Biochemist: A loop glutamate, cradled between both antibody chains, marks this site on pyrimidine/purine nucleoside phosphorylase from Anaeromyxobacter sp.

The target is: MNDRPRPCSNPAMLKHNTYFEGGVQSVGFERNGRRHTVGVVDAGEFHFATDAAERMTVVSGELWAKLPGEAAFRPFASGTVFEVPAKSGFEVKALAPAAYLCEFL

The starting Fv is: VH: QVQLQESGPGLVKPSETLSLTCTVSGFSLTSDPTHWVRQAPGKGLEWLGVIRGSGSTNYNTPFTSRLTISVDTSKNQFSLKLSSVTAADTAVYYCARYGSAVLSHWGQGTLVTVSS VL: EIVLTQSPDFQSVTPKEKVTITCRASQSVATNLHWYQQKPDQSPKLLIKHATTLQSGIPSRFSGSGSGTDFTLTINSLEAEDAATYYCQQNYGGAMTFGQGTKLEIK

The two are predicted to dock like this:
């Protein structure tokens, strides 16, 4: 029995994602069985839904987020973190391009 | 109050460039993305593209070689140019503002007919 | 490209009836699915955003449900002014796409 992997599968390749007509772009990867994305949010406002809980770290620039149960956007500068529960969602706004790391928990 | 108004020629000859302008008020073109959408007579809606406050654009794939969207913030205007038009480009053209993560406000639309 | 398929294409309905329109996406759009109403010679008007959120100023007889690939617009107790064409639209992917439309007429 041949147990070698099928050649049409590339599970270790980086995944480029384009969302919201190019307003958010990311590259996804796995590390120790946990999904990660590094992405950029262009100027605009975007609606994200969550399956798994997510931890968002702002890497460069500033993101505004309206988190579950909150009435208004709050600013998150570079180096700051926010979390979003599983099976939920949040709104993100950027006035200029900003970069983030997303960890799926 | 947010307003958008399309303007431009209603008749364009085949092979020429369709050129439209959208004049806006009640929001900032430097922060809010703006879009062009069209609708051929009796048909559905077709997204053409977006320009963002950063100046970046993204165009629907069939139009990438023919479409240019640009902005003039000093005039509160953004524009569409579609080159090498044919009868298939006859449509009502709408400009729209992207707010609250949706196309929240639309212009009234302007019919452009491509005919000899 | 994310294709949105609406059902039905056309429906003739009696006032006060409940109307259901479905939208199926060719791949997940999460909750980034929106509903518009378009009357003859008018621009589209936003009804429902993000699958379920009623836009300000829209009558409460309109509601939306679904996530992922299967979405529904419901009109409880249809009114005469609801005669229009209805479109679903997604903005999750690389390009916005619209469903083909559902035309509602009043009997």
């Amino acid at each position: 029995m041949n147990d070698r992997p099928r050649p049409c599968s590339n599970p270790a390749m980086l995944k480029h994602n384009t969302y919201f007509e190019g307003g958010v772009q990311s590259v996804g990867f796995e590390r120790n069985g946990r999904r990660h994305t590094v992405g950029v949010v262009d100027a605009g406002e975007f609606h994200f839904a969550t399956d798994a809980a997510e931890r968002m770290t702002v890497v460069s620039g500033e993101l505004w987020a309206k988190l579950p149960g909150e009435a208004a956007f709050r600013p998150f500068a570079s180096g700051t973190v926010f979390e979003v529960p599983a099976k939920s969602g949040f709104e993100v706004k950027a006035l200029a391009p900003a970069a983030y790391l997303c960890e799926f928990l | 109050q947010v307003q958008l108004q399309e303007s431009g020629p209603g008749l364009v000859k085949p092979s020429e460039t369709l050129s439209l302008t959208c004049t806006v008020s009640g929001f900032s073109l430097t922060s809010d993305p703006t879009h062009w959408v069209r609708q051929a007579p009796g048909k559905g809606l077709e997204w053409l593209g977006v320009i963002r406050g950063s100046g970046s654009t993204n165009y629907n794939t069939p139009f990438t070689s023919r479409l240019t969207i640009s902005v003039d913030t000093s005039k509160n205007q953004f524009s569409l140019k579609l080159s090498s038009v044919t009868a298939a480009d006859t449509a009502v053209y709408y400009c729209a503002r992207y707010g609250s993560a949706v196309l929240s406000h639309w212009g009234q639309g302007t019919l452009v007919t491509v005919s000899s | 490209e994310i294709v949105l398929t609406q059902s039905p294409d056309f429906q003739s309905v009696t006032p006060k009836e409940k109307v259901t329109i479905t939208c199926r996406a060719s791949q997940s759009v999460a909750t980034n699915l929106h509903w518009y109403q378009q009357k003859p010679d008018q621009s589209p008007k936003l009804l429902i955003k993000h699958a379920t959120t009623l836009q300000s100023g829209i009558p409460s007889r309109f509601s939306g449900s679904g996530s992922g690939t299967d979405f529904t617009l419901t009109i409880n107790s249809l009114e005469a002014e609801d005669a229009a064409t209805y479109y679903c639209q997604q903005n999750y992917g690389g390009a916005m796409t619209f469903g083909q439309g559902t035309k509602l007429e009043i009997k």

Structural biologist: Every structure and outcome here is computed, not measured. Numbering runs sequentially along each chain. HC and LC mark the binder's heavy and light chains, and unprefixed residues are the target's. That glutamate is E21, lying against HC W47 and LC M96.

Biochemist: Does HC A101R + LC Y92W hurt or help binding?

Structural biologist: It's predicted to hurt, so the start remains our template. The arginine adds salt bridges to E45 and E91, and the tryptophan reaches F48, but HC R52 and HC Y98 lose hydrogen bonds to the target's backbone. Those losses may outweigh the gains.

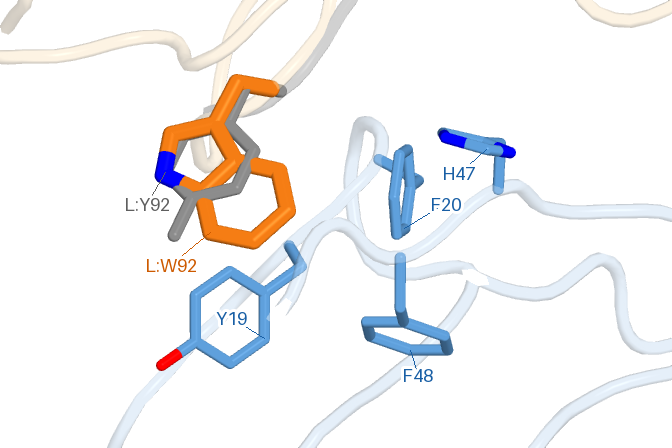
LC Y92W beside Y19, F20 and F48, with the old side chain gray, the new orange and target residues blue. Each close-up shows one of several predicted models, with close polar atoms joined by dashes; the text goes by what most predictions agree on, which may be fewer bonds.

Biochemist: Does HC P33N + HC S100E reduce the hold?

Structural biologist: No, the modelled hold becomes firmer, and this becomes the template. Proline rests against G44, whereas asparagine hydrogen-bonds to the A43 backbone. HC R52 gains a salt bridge to D42 but loses its F20 bond. HC 100 only grazes E45 either way, though neither swap is tested alone.

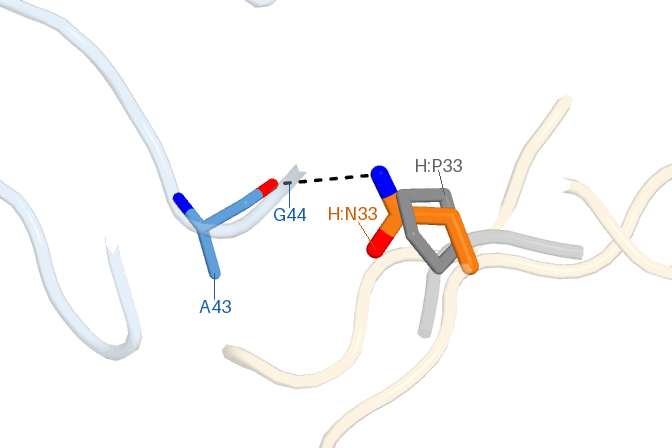
HC P33N beside A43 and G44.

Biochemist: With HC N33G + LC T31S + LC G94A, would binding get stronger?

Structural biologist: Yes, slightly, in the prediction, and all three carry forward. Alanine settles against T18, and serine keeps threonine's hydrogen bond to H47. Glycine gives up the A43 bond, which suggests that bond is dispensable.

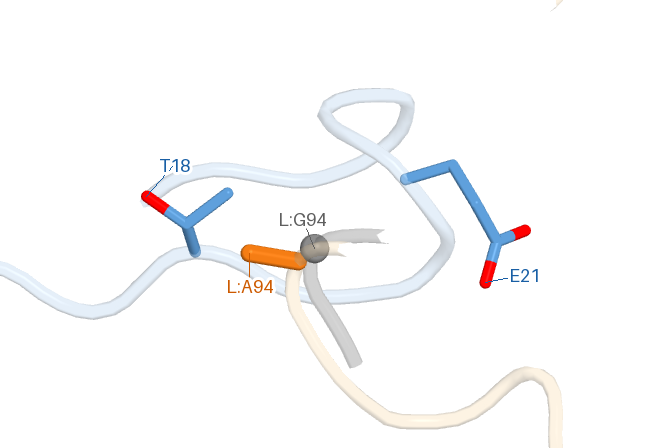
LC G94A near T18 and E21.

Biochemist: Would HC N58H + HC A101S hurt?

Structural biologist: No real effect is expected, so the template stays. Histidine adds G22 to the E21 contact, and serine hydrogen-bonds to the backbone from E45 to H47, where alanine only packs. Those bonds may merely repay the cost of taking a hydroxyl out of water.

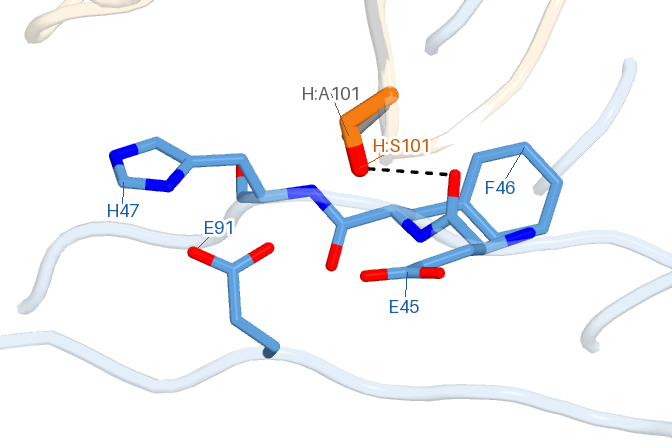
HC A101S alongside E45, F46 and H47.

Biochemist: Is HC S31P + HC Y98T + HC E100S + HC S104K beneficial, detrimental or neutral?

Structural biologist: Neutral, as modelled, and it isn't kept. Proline fits against A43, G44 and L95, which serine only skims, but threonine loses tyrosine's E45 backbone bond and F46 packing. These may cancel. The other swaps make little or no contact.

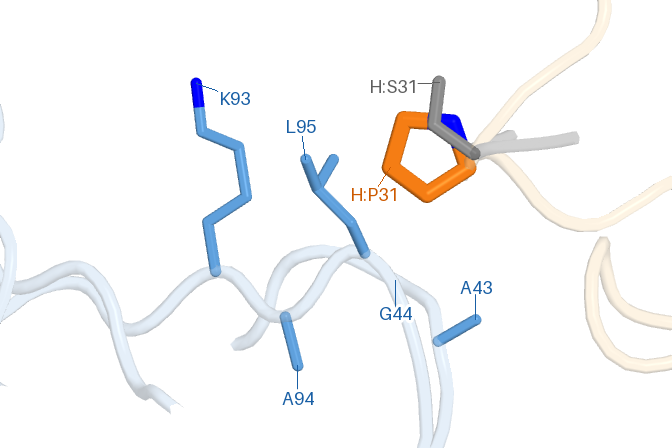
HC S31P near A43, G44 and L95.

Biochemist: Does HC Y98K + LC N32H + LC Y92W + LC M96R make the binder stickier?

Structural biologist: No, it's predicted to be less sticky. Arginine pairs with E21, tryptophan reaches the target's N-terminus, and lysine keeps tyrosine's contacts. However, histidine loses asparagine's bond to the H47 backbone, and LC S31 loses its H47 bond too. The added bulk may disturb the light chain's fit.

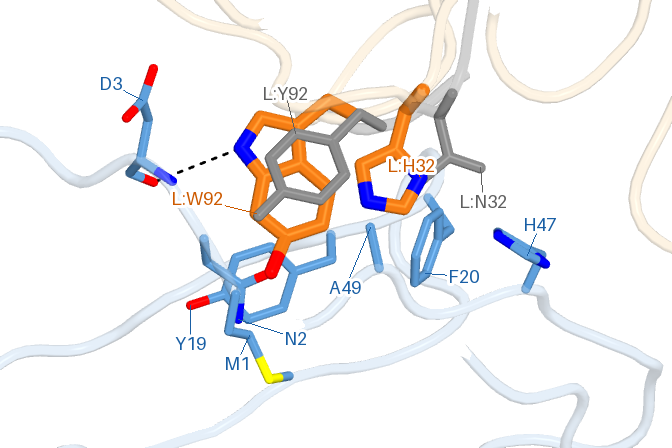
LC Y92W and LC N32H with M1, Y19, F20 and H47.

Biochemist: Say whether HC R52N + LC H50L + LC Y92W + LC A94N hurts or helps.

Structural biologist: It hurts predicted binding badly. In the template these positions touch E21, D42, H47, F20 and T18. The variant can't be placed reliably, so its contacts offer no explanation, though losing arginine's reach and charge near D42 is a plausible cause.

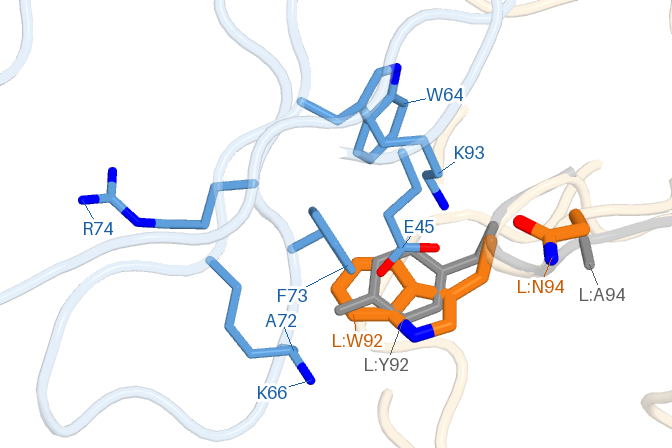
LC Y92W and LC A94N near W64, F73 and R74, with the old binder laid onto the new pose.

Biochemist: Does HC T30D + HC A101S + LC A94S + LC A95S loosen the hold?

Structural biologist: No, the computed hold is about the same, and the template stands. HC S101 again bonds to the strand's backbone without evident benefit. LC S94 touches T18 as alanine does, and the other two remain peripheral.

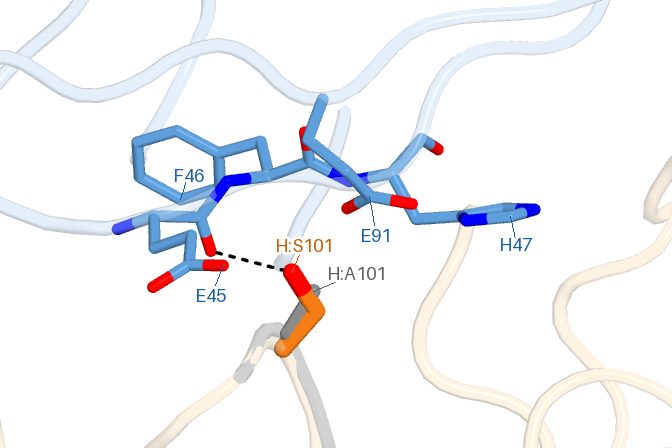
HC A101S with E45, F46, H47 and E91.

Biochemist: If the binder carried HC N58H + HC A101S + LC A30G, would it bind more strongly?

Structural biologist: No, predicted binding stays about level, so nothing carries forward. Histidine keeps the E21 contact, serine bonds to the E45 and F46 backbone, and glycine drops a faint touch on A49.

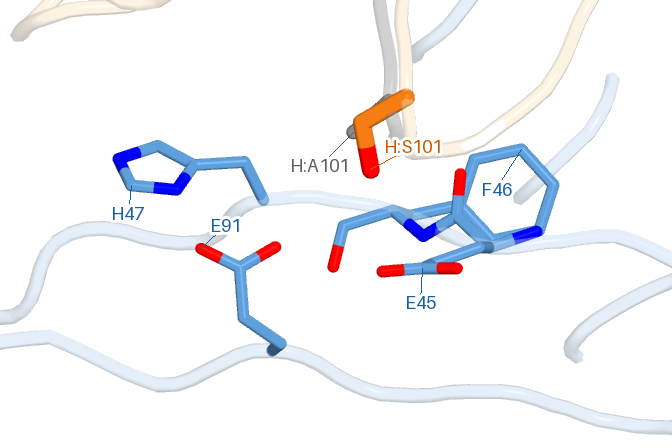
HC A101S beside E45 and F46.

Biochemist: Would HC R52Y + LC N91H + LC Y92W + LC G93W hurt how it sticks?

Structural biologist: Yes, it's predicted to hurt greatly, and no trustworthy arrangement emerges. The template's LC G93 pairs backbone to backbone with F20 and E21, where tryptophan may not fit. HC R52 is also gone, so the blame can't be assigned.

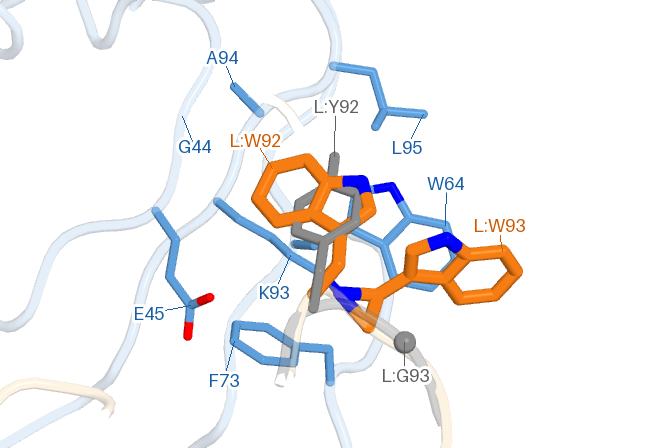
LC Y92W and LC G93W near E45, W64 and K93, with the old binder overlaid on the new pose.

Biochemist: Choose a label for HC G53I + HC N58W + LC N32I + LC H50L: beneficial, detrimental or neutral.

Structural biologist: Detrimental, by prediction. Tryptophan spreads beyond E21 to T18, G22 and Q25, while HC I53 stays marginal. Both LC replacements touch H47, but isoleucine's side chain can't make asparagine's hydrogen bond. HC Y98 also loses its E45 bond, and HC R52 its D42 packing. Extra nonpolar surface seems a poor substitute.

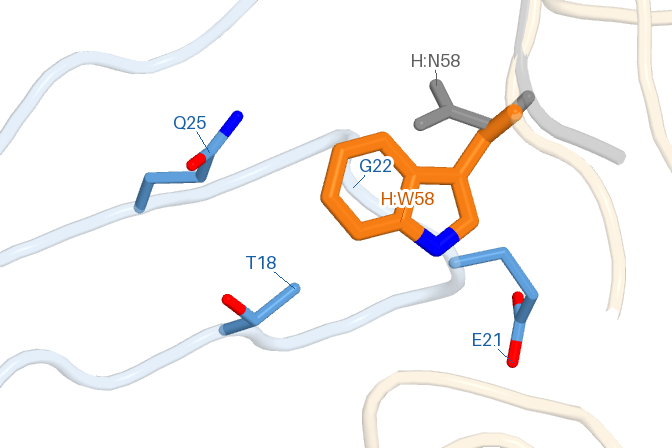
HC N58W with T18, E21, G22 and Q25.

Biochemist: Does HC N58G + LC S31T + LC Q55L + LC A94G make it stickier?

Structural biologist: No, about equally sticky as modelled, so the template is unchanged. The glycines give up most of their positions' contact with E21 and T18, threonine preserves the H47 bond, and leucine lies off the interface.

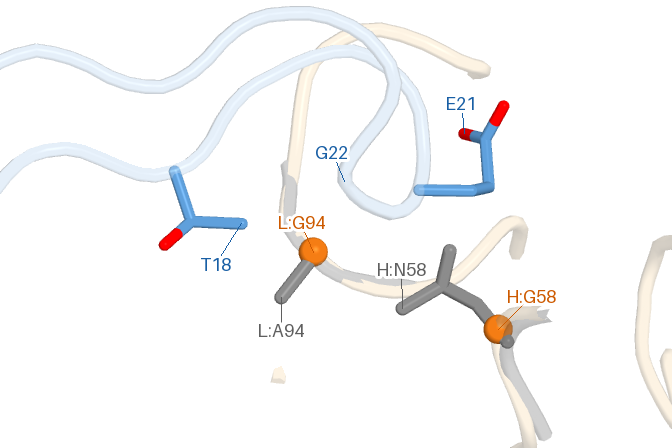
LC A94G and HC N58G near T18, E21 and G22.

Biochemist: Does HC S31D + LC M96L help or hurt?

Structural biologist: It's expected to hurt, and the contacts don't show why. Leucine meets E21 as methionine does, and aspartate, like serine, only brushes A43, G44 and L95.

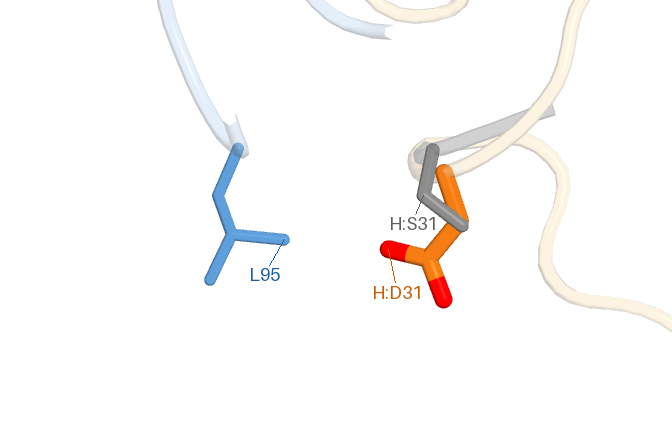
HC S31D near L95.

Biochemist: Does HC N58G + LC A95P reduce the hold?

Structural biologist: Yes, the predicted hold drops sharply, leaving the binder's placement uncertain. HC N58G is tolerated in an earlier variant, so suspicion falls on proline. It may distort the LC loop that pairs with F20 and E21, although the alanine it replaces hardly reaches E21.

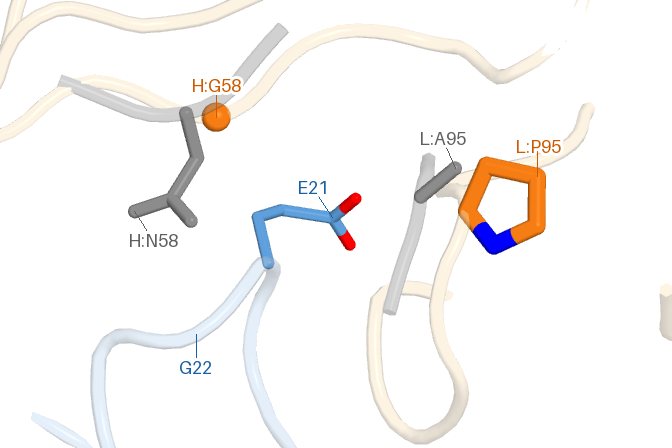
HC N58G and LC A95P near E21 and G22.

Biochemist: Would binding strengthen with HC T30D + HC N58Y + HC Y98R?

Structural biologist: No, computed binding is about the same, and we keep the template. Tyrosine adds T18 and G22 contacts, while arginine retains the E45 backbone bond but loses F46 packing. Aspartate stays at the rim.

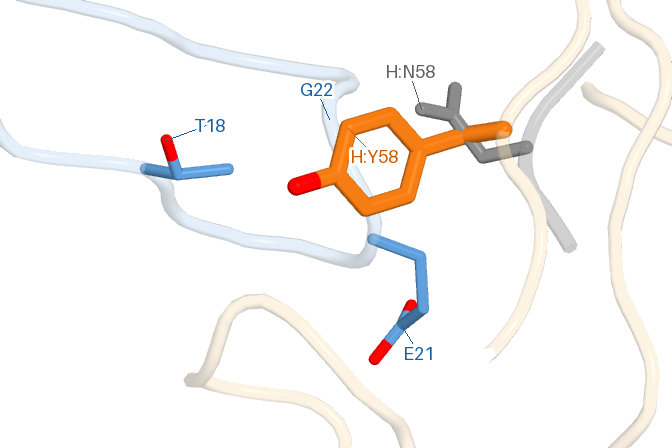
HC N58Y with T18, E21 and G22.

Biochemist: Would HC S31I + HC N58H + HC E100G + LC A30G hurt?

Structural biologist: No, it's predicted to help slightly, and it becomes the template. Isoleucine makes a hydrophobic contact with L95, which serine scarcely reaches. Histidine adds G22, and the glycines only graze the target. HC N58H and LC A30G also appear in a neutral variant, which hints at the isoleucine or HC E100G without isolating either.

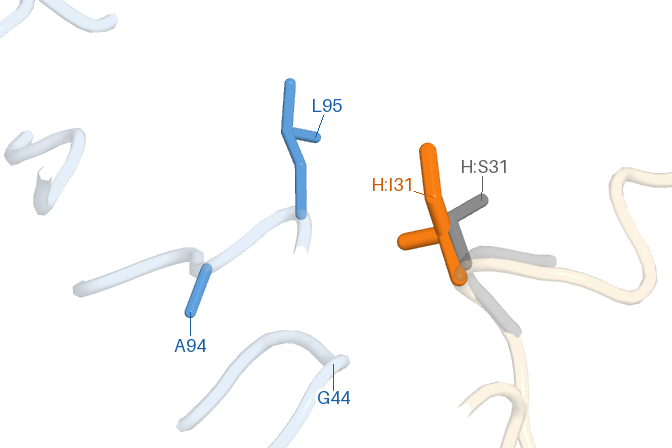
HC S31I beside G44, A94 and L95.

Biochemist: Which design comes out best overall?

Structural biologist: That one, with predicted binding far better than the start's. It carries HC S31I + HC P33G + HC N58H + HC S100G + LC A30G + LC T31S + LC G94A.

Its sequence is: VH: QVQLQESGPGLVKPSETLSLTCTVSGFSLTIDGTHWVRQAPGKGLEWLGVIRGSGSTHYNTPFTSRLTISVDTSKNQFSLKLSSVTAADTAVYYCARYGGAVLSHWGQGTLVTVSS VL: EIVLTQSPDFQSVTPKEKVTITCRASQSVGSNLHWYQQKPDQSPKLLIKHATTLQSGIPSRFSGSGSGTDFTLTINSLEAEDAATYYCQQNYGAAMTFGQGTKLEIK

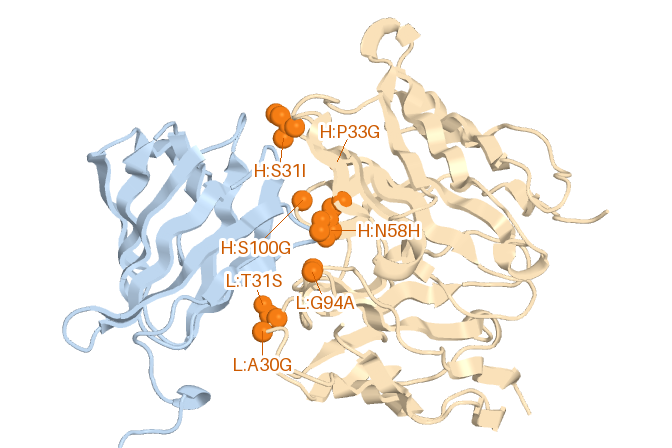
The final complex, with the target pale blue, the binder pale orange and side chains that differ from the start as orange spheres.

Biochemist: So what does this target want from a binder?

Structural biologist: The predictions favor a close grip on the F20 and E21 loop: backbone pairing from LC Y92 and a compact LC G93, packing from HC W47 and LC M96, and the long HC R52 spanning to D42. Hydroxyls at HC S54 and HC S56 bond to D42 as well. Along the strand from E45 to H47, they favor hydrogen bonds from HC Y98, LC N32 and a serine or threonine at LC 31, with LC H50 against H47. Modest nonpolar contacts, HC I31 on L95 and LC A94 on T18, accompany slight gains, while HC 58 tolerates varied sizes.

They disfavor proline at LC 95, tryptophan at LC 92 or LC 93, and replacing HC R52, LC N32, LC H50 or LC M96, though each warning rests on combined swaps. Extra bulk or salt bridges don't appear to pay when existing hydrogen bonds are lost.